# A nanobody against Rheinheimera TonB, one variant at a time

The surface this nanobody covers on the energy transducer TonB from Rheinheimera sp. takes in a short, charged helix, the neighbouring strands, and a loop leading into a helix near the C-terminus.

Target sequence: MKKSCLLLVSAIISSSACSNLNQSSEIEYLDLVGDKEAVESYWVVDRVVVPGYPATAGKNGISGCVEFTLIIDANGKPQNMAVIKSFPGSTFNKKAYEALRKFRWAPGASNTQKQPVLTTIQLDFTTQKSVNHAEAYSACKI

Starting nanobody: EVQLVESGGGVVQPGGSLRLSCVASRINFSLREMAWYRQTPGNQRDWLATINHRGTTEYADSVKGRFTVSRDNAKNTVYLQMNSLRPEDTALYYCRDQFYGYWGQGTLVTVSS

A model of the two together, with the target as the first chain:
Amino acid sequence: MKKSCLLLVSAIISSSACSNLNQSSEIEYLDLVGDKEAVESYWVVDRVVVPGYPATAGKNGISGCVEFTLIIDANGKPQNMAVIKSFPGSTFNKKAYEALRKFRWAPGASNTQKQPVLTTIQLDFTTQKSVNHAEAYSACKI
Amino acid sequence: EVQLVESGGGVVQPGGSLRLSCVASRINFSLREMAWYRQTPGNQRDWLATINHRGTTEYADSVKGRFTVSRDNAKNTVYLQMNSLRPEDTALYYCRDQFYGYWGQGTLVTVSS
Repeated sequence: MKKSCLLLVSAIISSSACSNLNQSSEIEYLDLVGDKEAVESYWVVDRVVVPGYPATAGKNGISGCVEFTLIIDANGKPQNMAVIKSFPGSTFNKKAYEALRKFRWAPGASNTQKQPVLTTIQLDFTTQKSVNHAEAYSACKI
Repeated sequence: EVQLVESGGGVVQPGGSLRLSCVASRINFSLREMAWYRQTPGNQRDWLATINHRGTTEYADSVKGRFTVSRDNAKNTVYLQMNSLRPEDTALYYCRDQFYGYWGQGTLVTVSS
């Protein structure tokens, strides 16, 4: 299946192109949600920014995470970032967004066409003083 | 395909030391936050330590002062130095790439007299 995705990319791109007189400048992308190894074949992370820790969460020993969907565009930049899971609540969302928007990817060796991809990324927030460690592991696997 | 391979587990007496290694392949290792976990039968995996791409570390209270995480980016390897080992440290030890959540297969540590 993963090696066959190149054939499916052509079909997916055609379907996306059919759908929208109403969409401004859409990024055409290959949907690789749930296929992290395929994402790695297309795009290799090239810059990672450590998120700041929200002061109240750090003081209170709160660990957690934020998971986004995003498109890695043809320039290796994150686009269309949307939170799809966060714990606890929205505690970490702002700091996670501020960091993730600064991430950069380089094309993988076989991605000479710079194919944009849809993927997910989880940003983790772990503190040594954690009072909610079991809950954070259950929600985030951290 | 991505692989994380732990090694260095074994049997050691209480008070002893072990150094675990985790070698990563097919990831851009120098930019990955890496973590160590452990698991006993019937329980969820417990987080122990994290080292980010800049070398900043965090530790669970249960191991702080006894365990040290470090990395060697030239060897694509993260280490866990475990000192002053106790019987309750007996577990299967895993490394994890925190970026996409890849897990190794684990290495067994047994602390017994």

Numbering is sequential along each chain, with no antibody scheme applied. All structures and binding outcomes here are computed, and none has been measured. Each variant is built on the incumbent, the best design so far, and compared with it. Substitutions are always in the nanobody.

## CDR1 and the target's charged helix

With aspartate in place of Arg32 in CDR1, affinity in silico falls far below the incumbent's. The arginine forms a salt bridge with target Glu40, whereas the variant has no reliable docked position. Aspartate removes the positive charge and would bring a negative one toward the glutamate, and either effect could be responsible.

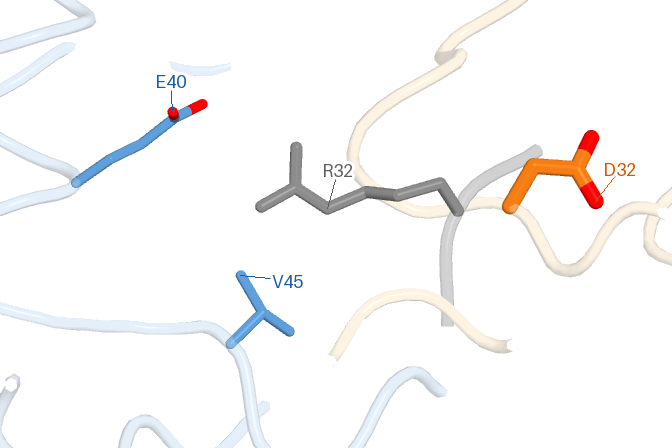
Aspartate in place of Arg32 near target Glu40 and Val45, with the old side chain gray, the new one orange and the target's residues blue. Each close-up shows one of several predicted models, with close polar atoms joined by dashes; the text follows the consensus of the predictions, so the two can differ.

The binder bearing alanine in place of Arg32 and arginine in place of His53 is predicted to stick far worse. In the incumbent, His53 of CDR2 rests against target Val48 and hydrogen bonds to its backbone, while Arg32 pairs with target Glu40. The variant cannot be placed with confidence, and this result alone cannot divide the blame.

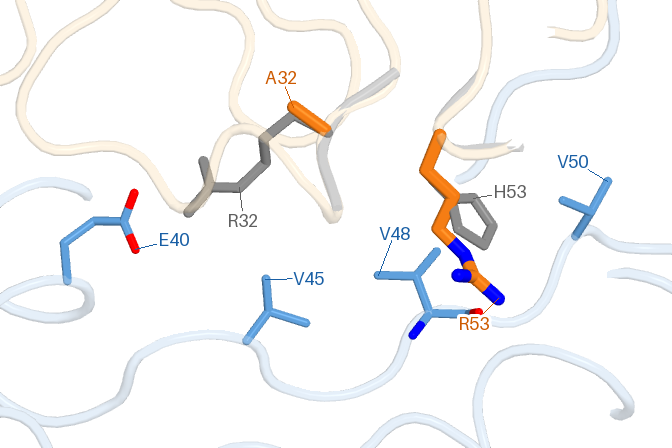
Alanine in place of Arg32 and arginine in place of His53, laid onto the earlier design's pose near target Glu40, Val45, Val48 and Val50.

Alanine in place of Arg32, on its own, seems to hurt predicted binding badly. The bridge to target Glu40 is impossible and the docking is again uncertain. Since alanine is neutral, losing the arginine appears to be enough, without any repulsion. It could also account for the previous result, which leaves arginine at position 53 unjudged.

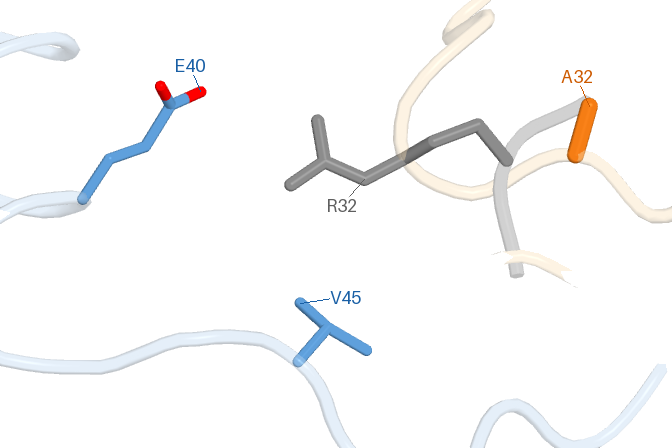
Alanine in place of Arg32, with target Glu40 and Val45.

## CDR1 along the target's strand

Methionine in place of Leu31 improves computed affinity. The leucine lies against target Val45 and Asp46, while methionine stretches along target Asp46, Arg47 and Val48. Its unbranched, flexible chain probably follows this stretch more easily. Nanobody Asp97 also ends up near the like charge of target Glu40, but the variant still becomes the incumbent.

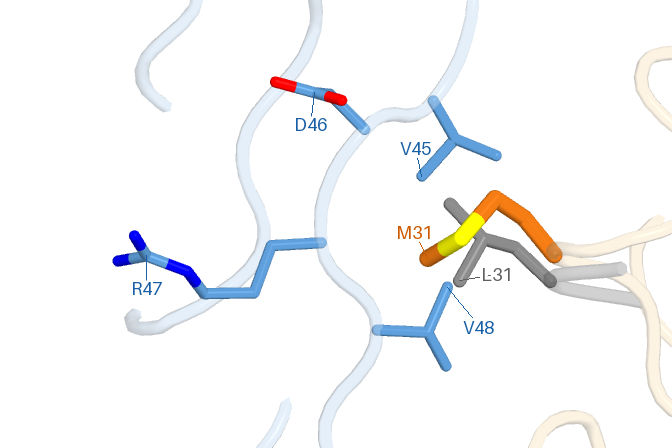
Methionine in place of Leu31, with target Val45, Asp46, Arg47 and Val48.

With tryptophan in place of Met31, the binder is expected to stick far worse. Methionine's fit along target Asp46 to Val48 gives way to a complex with no dependable arrangement. The likely reading is that a rigid double ring is too bulky here, however much hydrophobic surface it offers.

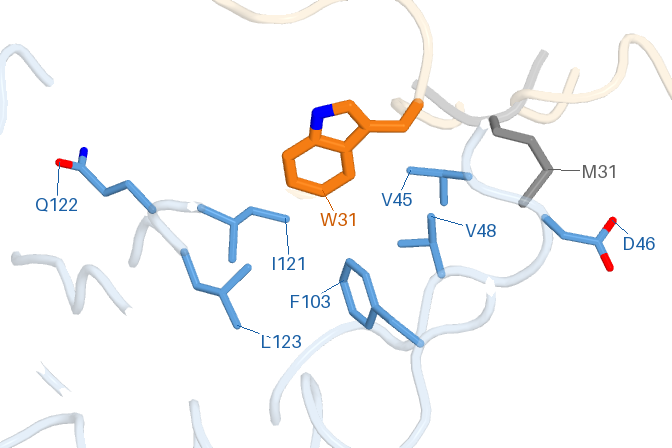
Tryptophan in place of Met31, with target residues including Val45, Asp46, Val48, Phe103 and Ile121.

## CDR3 between helix and strands

Asparagine in place of Gln98, together with tryptophan in place of Tyr100, seems very damaging to modelled binding. Gln98 only grazes target Gln122 and Asp124, whereas Tyr100 sits against target Lys36 and Glu40. The variant has no convincing binding mode. The tyrosine's closer involvement makes its replacement the more natural suspect, but neither substitution is tested alone.

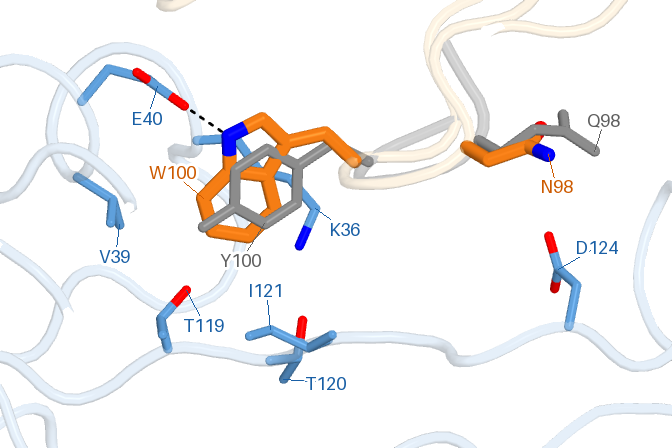
Asparagine in place of Gln98 and tryptophan in place of Tyr100, with target residues including Lys36, Glu40, Ile121 and Asp124.

In silico, leucine in place of Phe99 raises affinity above the incumbent's. Phenylalanine contacts target Val45 and Phe103, and leucine keeps Val45 while trading Phe103 for Ile121. Nanobody Tyr100 now reaches target Ile121 too, Tyr102 hydrogen bonds to the backbone of target Lys36, and Asp97 no longer sits close to target Glu40. Met31 loses touch with target Asp46. A smaller hydrophobic side chain may let all of CDR3 settle better, and the leucine is carried forward.

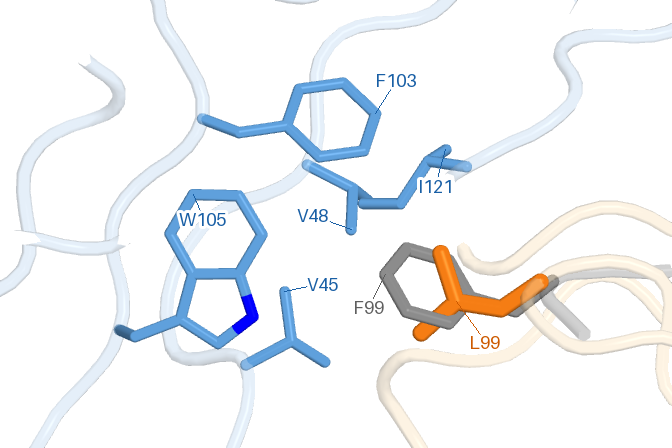
Leucine in place of Phe99, with target Val45, Val48, Phe103, Trp105 and Ile121.

## In and around the CDR contacts

The binder bearing proline in place of Ile27 and phenylalanine in place of Tyr59 is predicted to stick less well. Ile27 in CDR1 just brushes target Glu40, while proline leans on target Val44. Either ring at position 59 in CDR2 makes only slight contact with target Gln128. Nanobody Arg26 even gains a salt bridge to target Glu40, and Met31 regains target Asp46, so the contacts do not explain the decline.

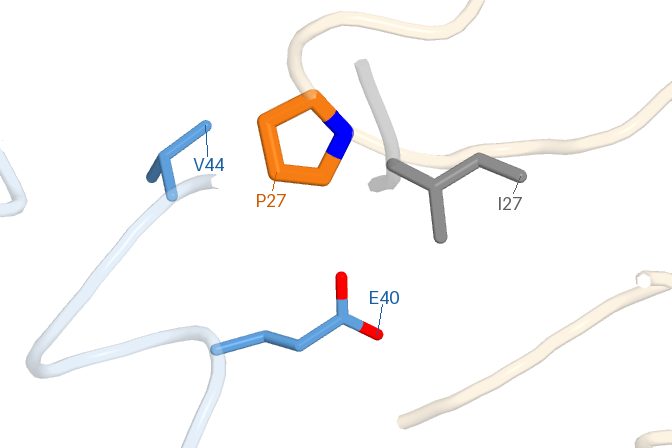
Proline in place of Ile27, with target Glu40 and Val44.

Serine in place of Arg32 seems to do heavy damage to predicted binding. The salt bridge is lost, and no trustworthy complex emerges. A short, neutral hydroxyl is apparently no stand-in for a long, charged side chain opposite target Glu40.

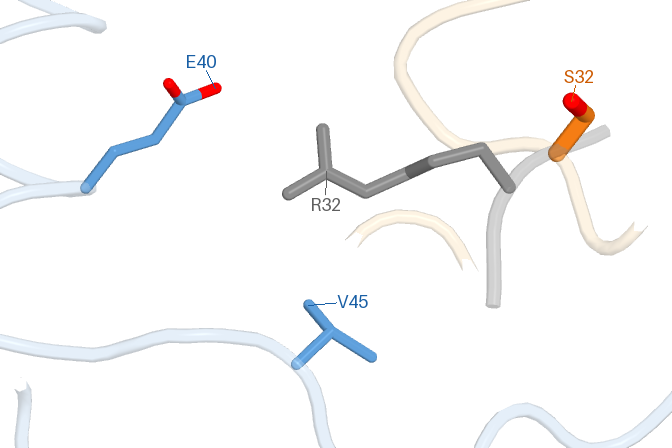
Serine in place of Arg32, with target Glu40 and Val45.

With lysine in place of Arg26, computed affinity is on par with the incumbent's. Neither CDR1 side chain holds a lasting contact with the target, which fits a neutral swap between two positive residues. Nanobody Asp61 picks up a contact with target Gln128, to no clear benefit, and the incumbent stays.

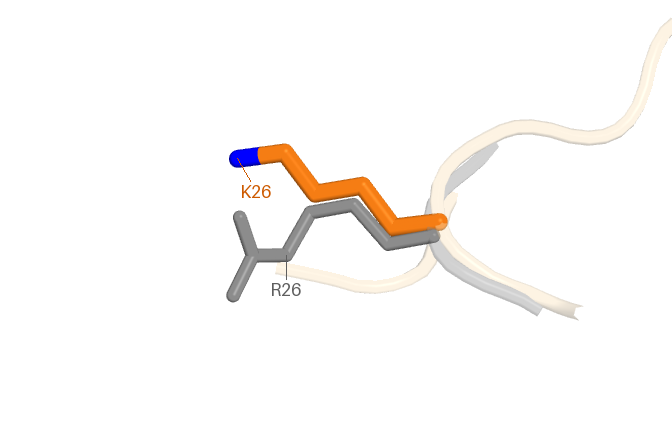
Lysine in place of Arg26, with no target residue close enough to be drawn.

With asparagine in place of Thr50 and phenylalanine in place of Leu99, the binder is expected to stick worse. Position 50 in CDR2 hardly meets target Thr126 either way. Phenylalanine returns to target Phe103 at the expense of Ile121, Tyr100 also loses target Ile121, and Tyr102 loses its bond to the backbone of target Lys36. Nanobody Asp97 is back near target Glu40. This reverses the gains seen with leucine alone, so position 99 is the probable cause, although the asparagine may contribute.

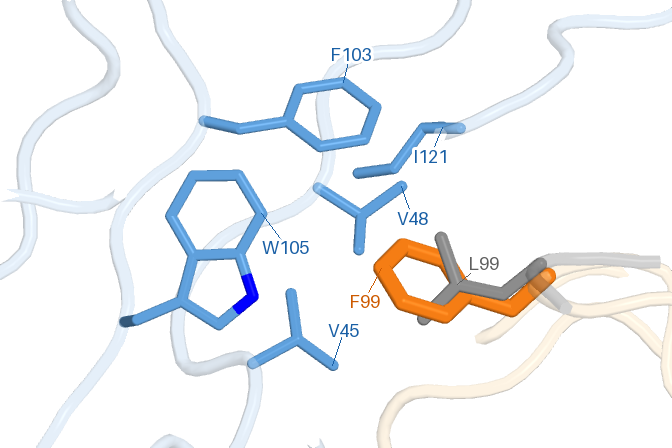
Phenylalanine in place of Leu99, with target Val45, Val48, Phe103, Trp105 and Ile121.

## CDR3 and CDR1 against the helix and strand

Tryptophan in place of Tyr102 in CDR3 seems to hurt modelled binding. Tyrosine both rests on target Lys36 and hydrogen bonds to its backbone. Tryptophan touches target Lys36 and Glu37 but lacks that bond, and nearby Tyr100 loses contact with target Glu40. The wider ring apparently does not make up for those losses.

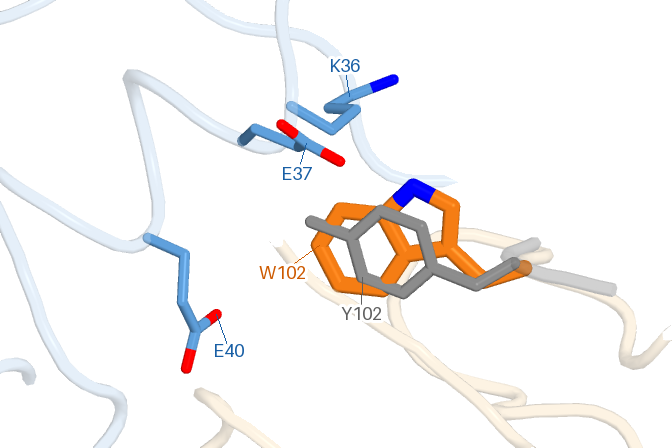
Tryptophan in place of Tyr102, with target Lys36, Glu37 and Glu40.

Leucine in place of Arg32 sends affinity in silico sharply down. Without a partner for target Glu40, the nanobody again finds no well-defined position. Hydrophobic bulk does no better than the acidic, small or polar replacements, which points to the arginine's charge and reach as the important features.

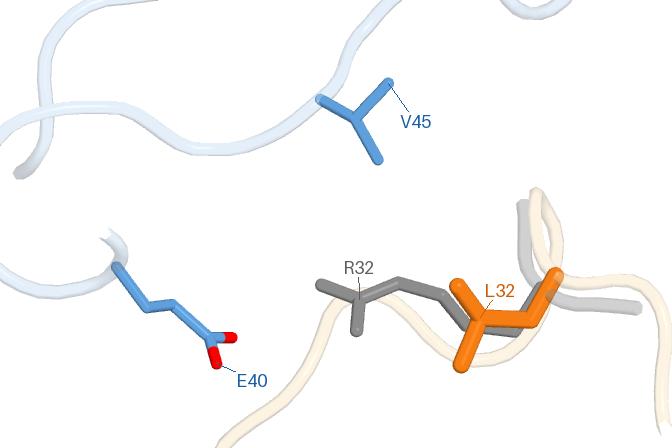
Leucine in place of Arg32, with target Glu40 and Val45.

The binder bearing leucine in place of Tyr100 is predicted to stick far worse. The tyrosine spans target Lys36, Glu40 and Ile121, while the leucine variant cannot be docked reliably. A flat ring with a polar tip plausibly suits this partly charged, partly hydrophobic patch better than a shorter aliphatic chain.

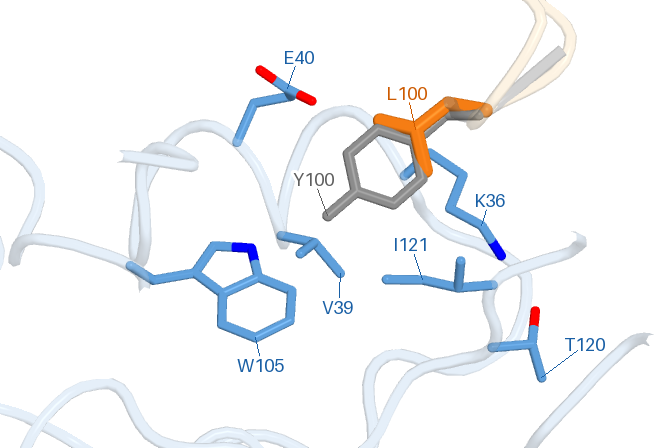
Leucine in place of Tyr100, laid onto the earlier design's pose near target residues including Lys36, Glu40 and Ile121.

Valine in place of Met31 seems to weaken predicted binding greatly. This variant does dock, but valine touches only target Val45, where methionine reaches target Arg47 and Val48. Taken with leucine and tryptophan, that suggests the position needs length without much width.

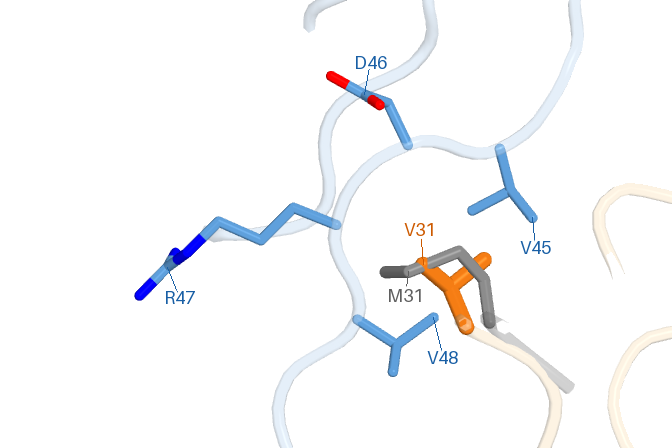
Valine in place of Met31, with target Val45, Asp46, Arg47 and Val48.

## CDR2 and the target's Gln128 loop

With asparagine in place of Glu58 and glutamine in place of Tyr59, computed affinity improves. In the incumbent, Glu58 only skims target Thr127 and Gln128, whereas asparagine hydrogen bonds to Gln128. Position 59 remains at the fringe of that same residue. In the framework, Gln44 gains a hydrogen bond to target His133 and Asp61 meets target Gln128, while Lys64 loses its bond to Gln128. Met31 trades target Val48 for Asp46. Pairing two neutral amides is a plausible source of the gain, but neither substitution is isolated, and both enter the incumbent.

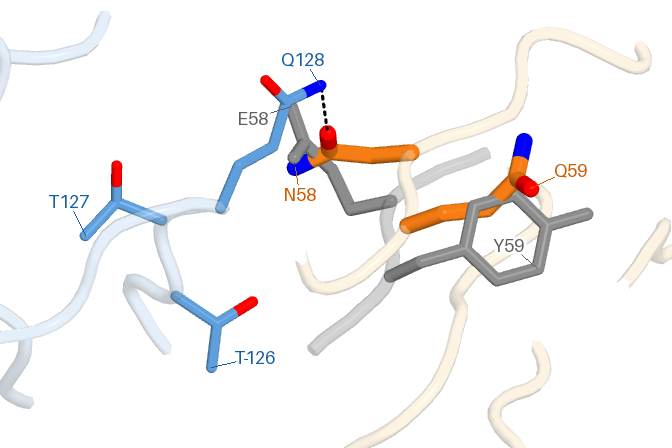
Asparagine in place of Glu58 and glutamine in place of Tyr59, with target Thr126, Thr127 and Gln128.

With lysine in place of both Asn58 and Gln98, the binder is expected to stick about as well as the incumbent. Lys58 gives up the hydrogen bond to target Gln128, but lies against that residue and bonds to the backbone of target Thr126. Lys98 contacts target Asp124 more fully than glutamine does. Nanobody Arg96 gains a bond to the backbone of target Lys141, while Gln44 loses one to target His133 and Asp97 nears target Glu40. These gains and losses may cancel, and the incumbent stands.

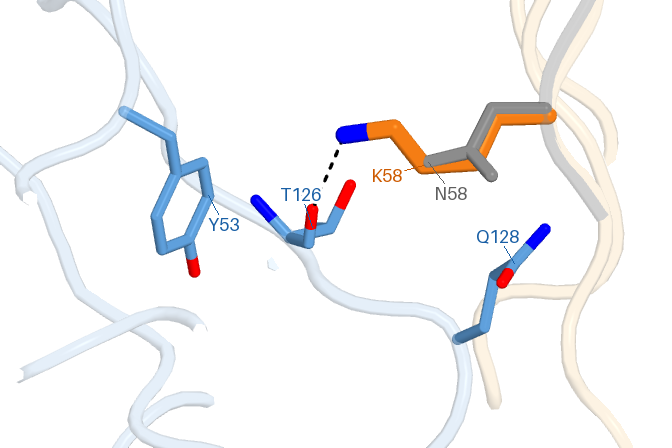
Lysine in place of Asn58, with target Tyr53, Thr126 and Gln128.

## The whole interface

The best design carries methionine in place of Leu31, asparagine in place of Glu58, glutamine in place of Tyr59 and leucine in place of Phe99. It is predicted to bind far better than the starting nanobody, with a confidently modelled interface.

Final nanobody: EVQLVESGGGVVQPGGSLRLSCVASRINFSMREMAWYRQTPGNQRDWLATINHRGTTNQADSVKGRFTVSRDNAKNTVYLQMNSLRPEDTALYYCRDQLYGYWGQGTLVTVSS

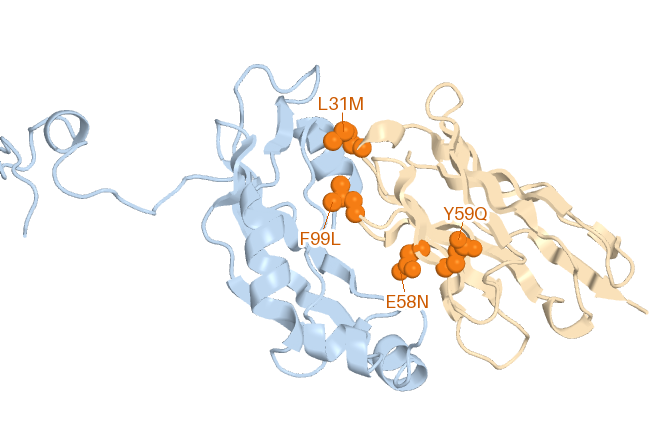
The final complex, with the target pale blue, the nanobody pale orange and the side chains that differ from the start as orange spheres.

At the target's charged helix, the predictions favor an arginine at nanobody position 32 to pair with target Glu40, backed by tyrosines at 100 and 102 against target Lys36 and Glu40. Along the strands, they favor a long, slender methionine at 31 beside target Asp46 and Arg47, and a compact leucine at 99 against target Val45. At the target's Gln128 loop, they favor asparagine at 58 together with glutamine at 59, though lysine at 58 does about as well when paired with lysine at 98. Framework residues Tyr37, Gln44, Arg45 and Asp46 cover target His133, Tyr137 and Ile142, but no variant tests them.

The predictions argue against acidic or neutral replacements for Arg32, valine or tryptophan at 31, phenylalanine at 99, leucine at 100 and tryptophan at 102. Throughout, side chains that match the local charge and shape fare better in the models than ones that simply add bulk.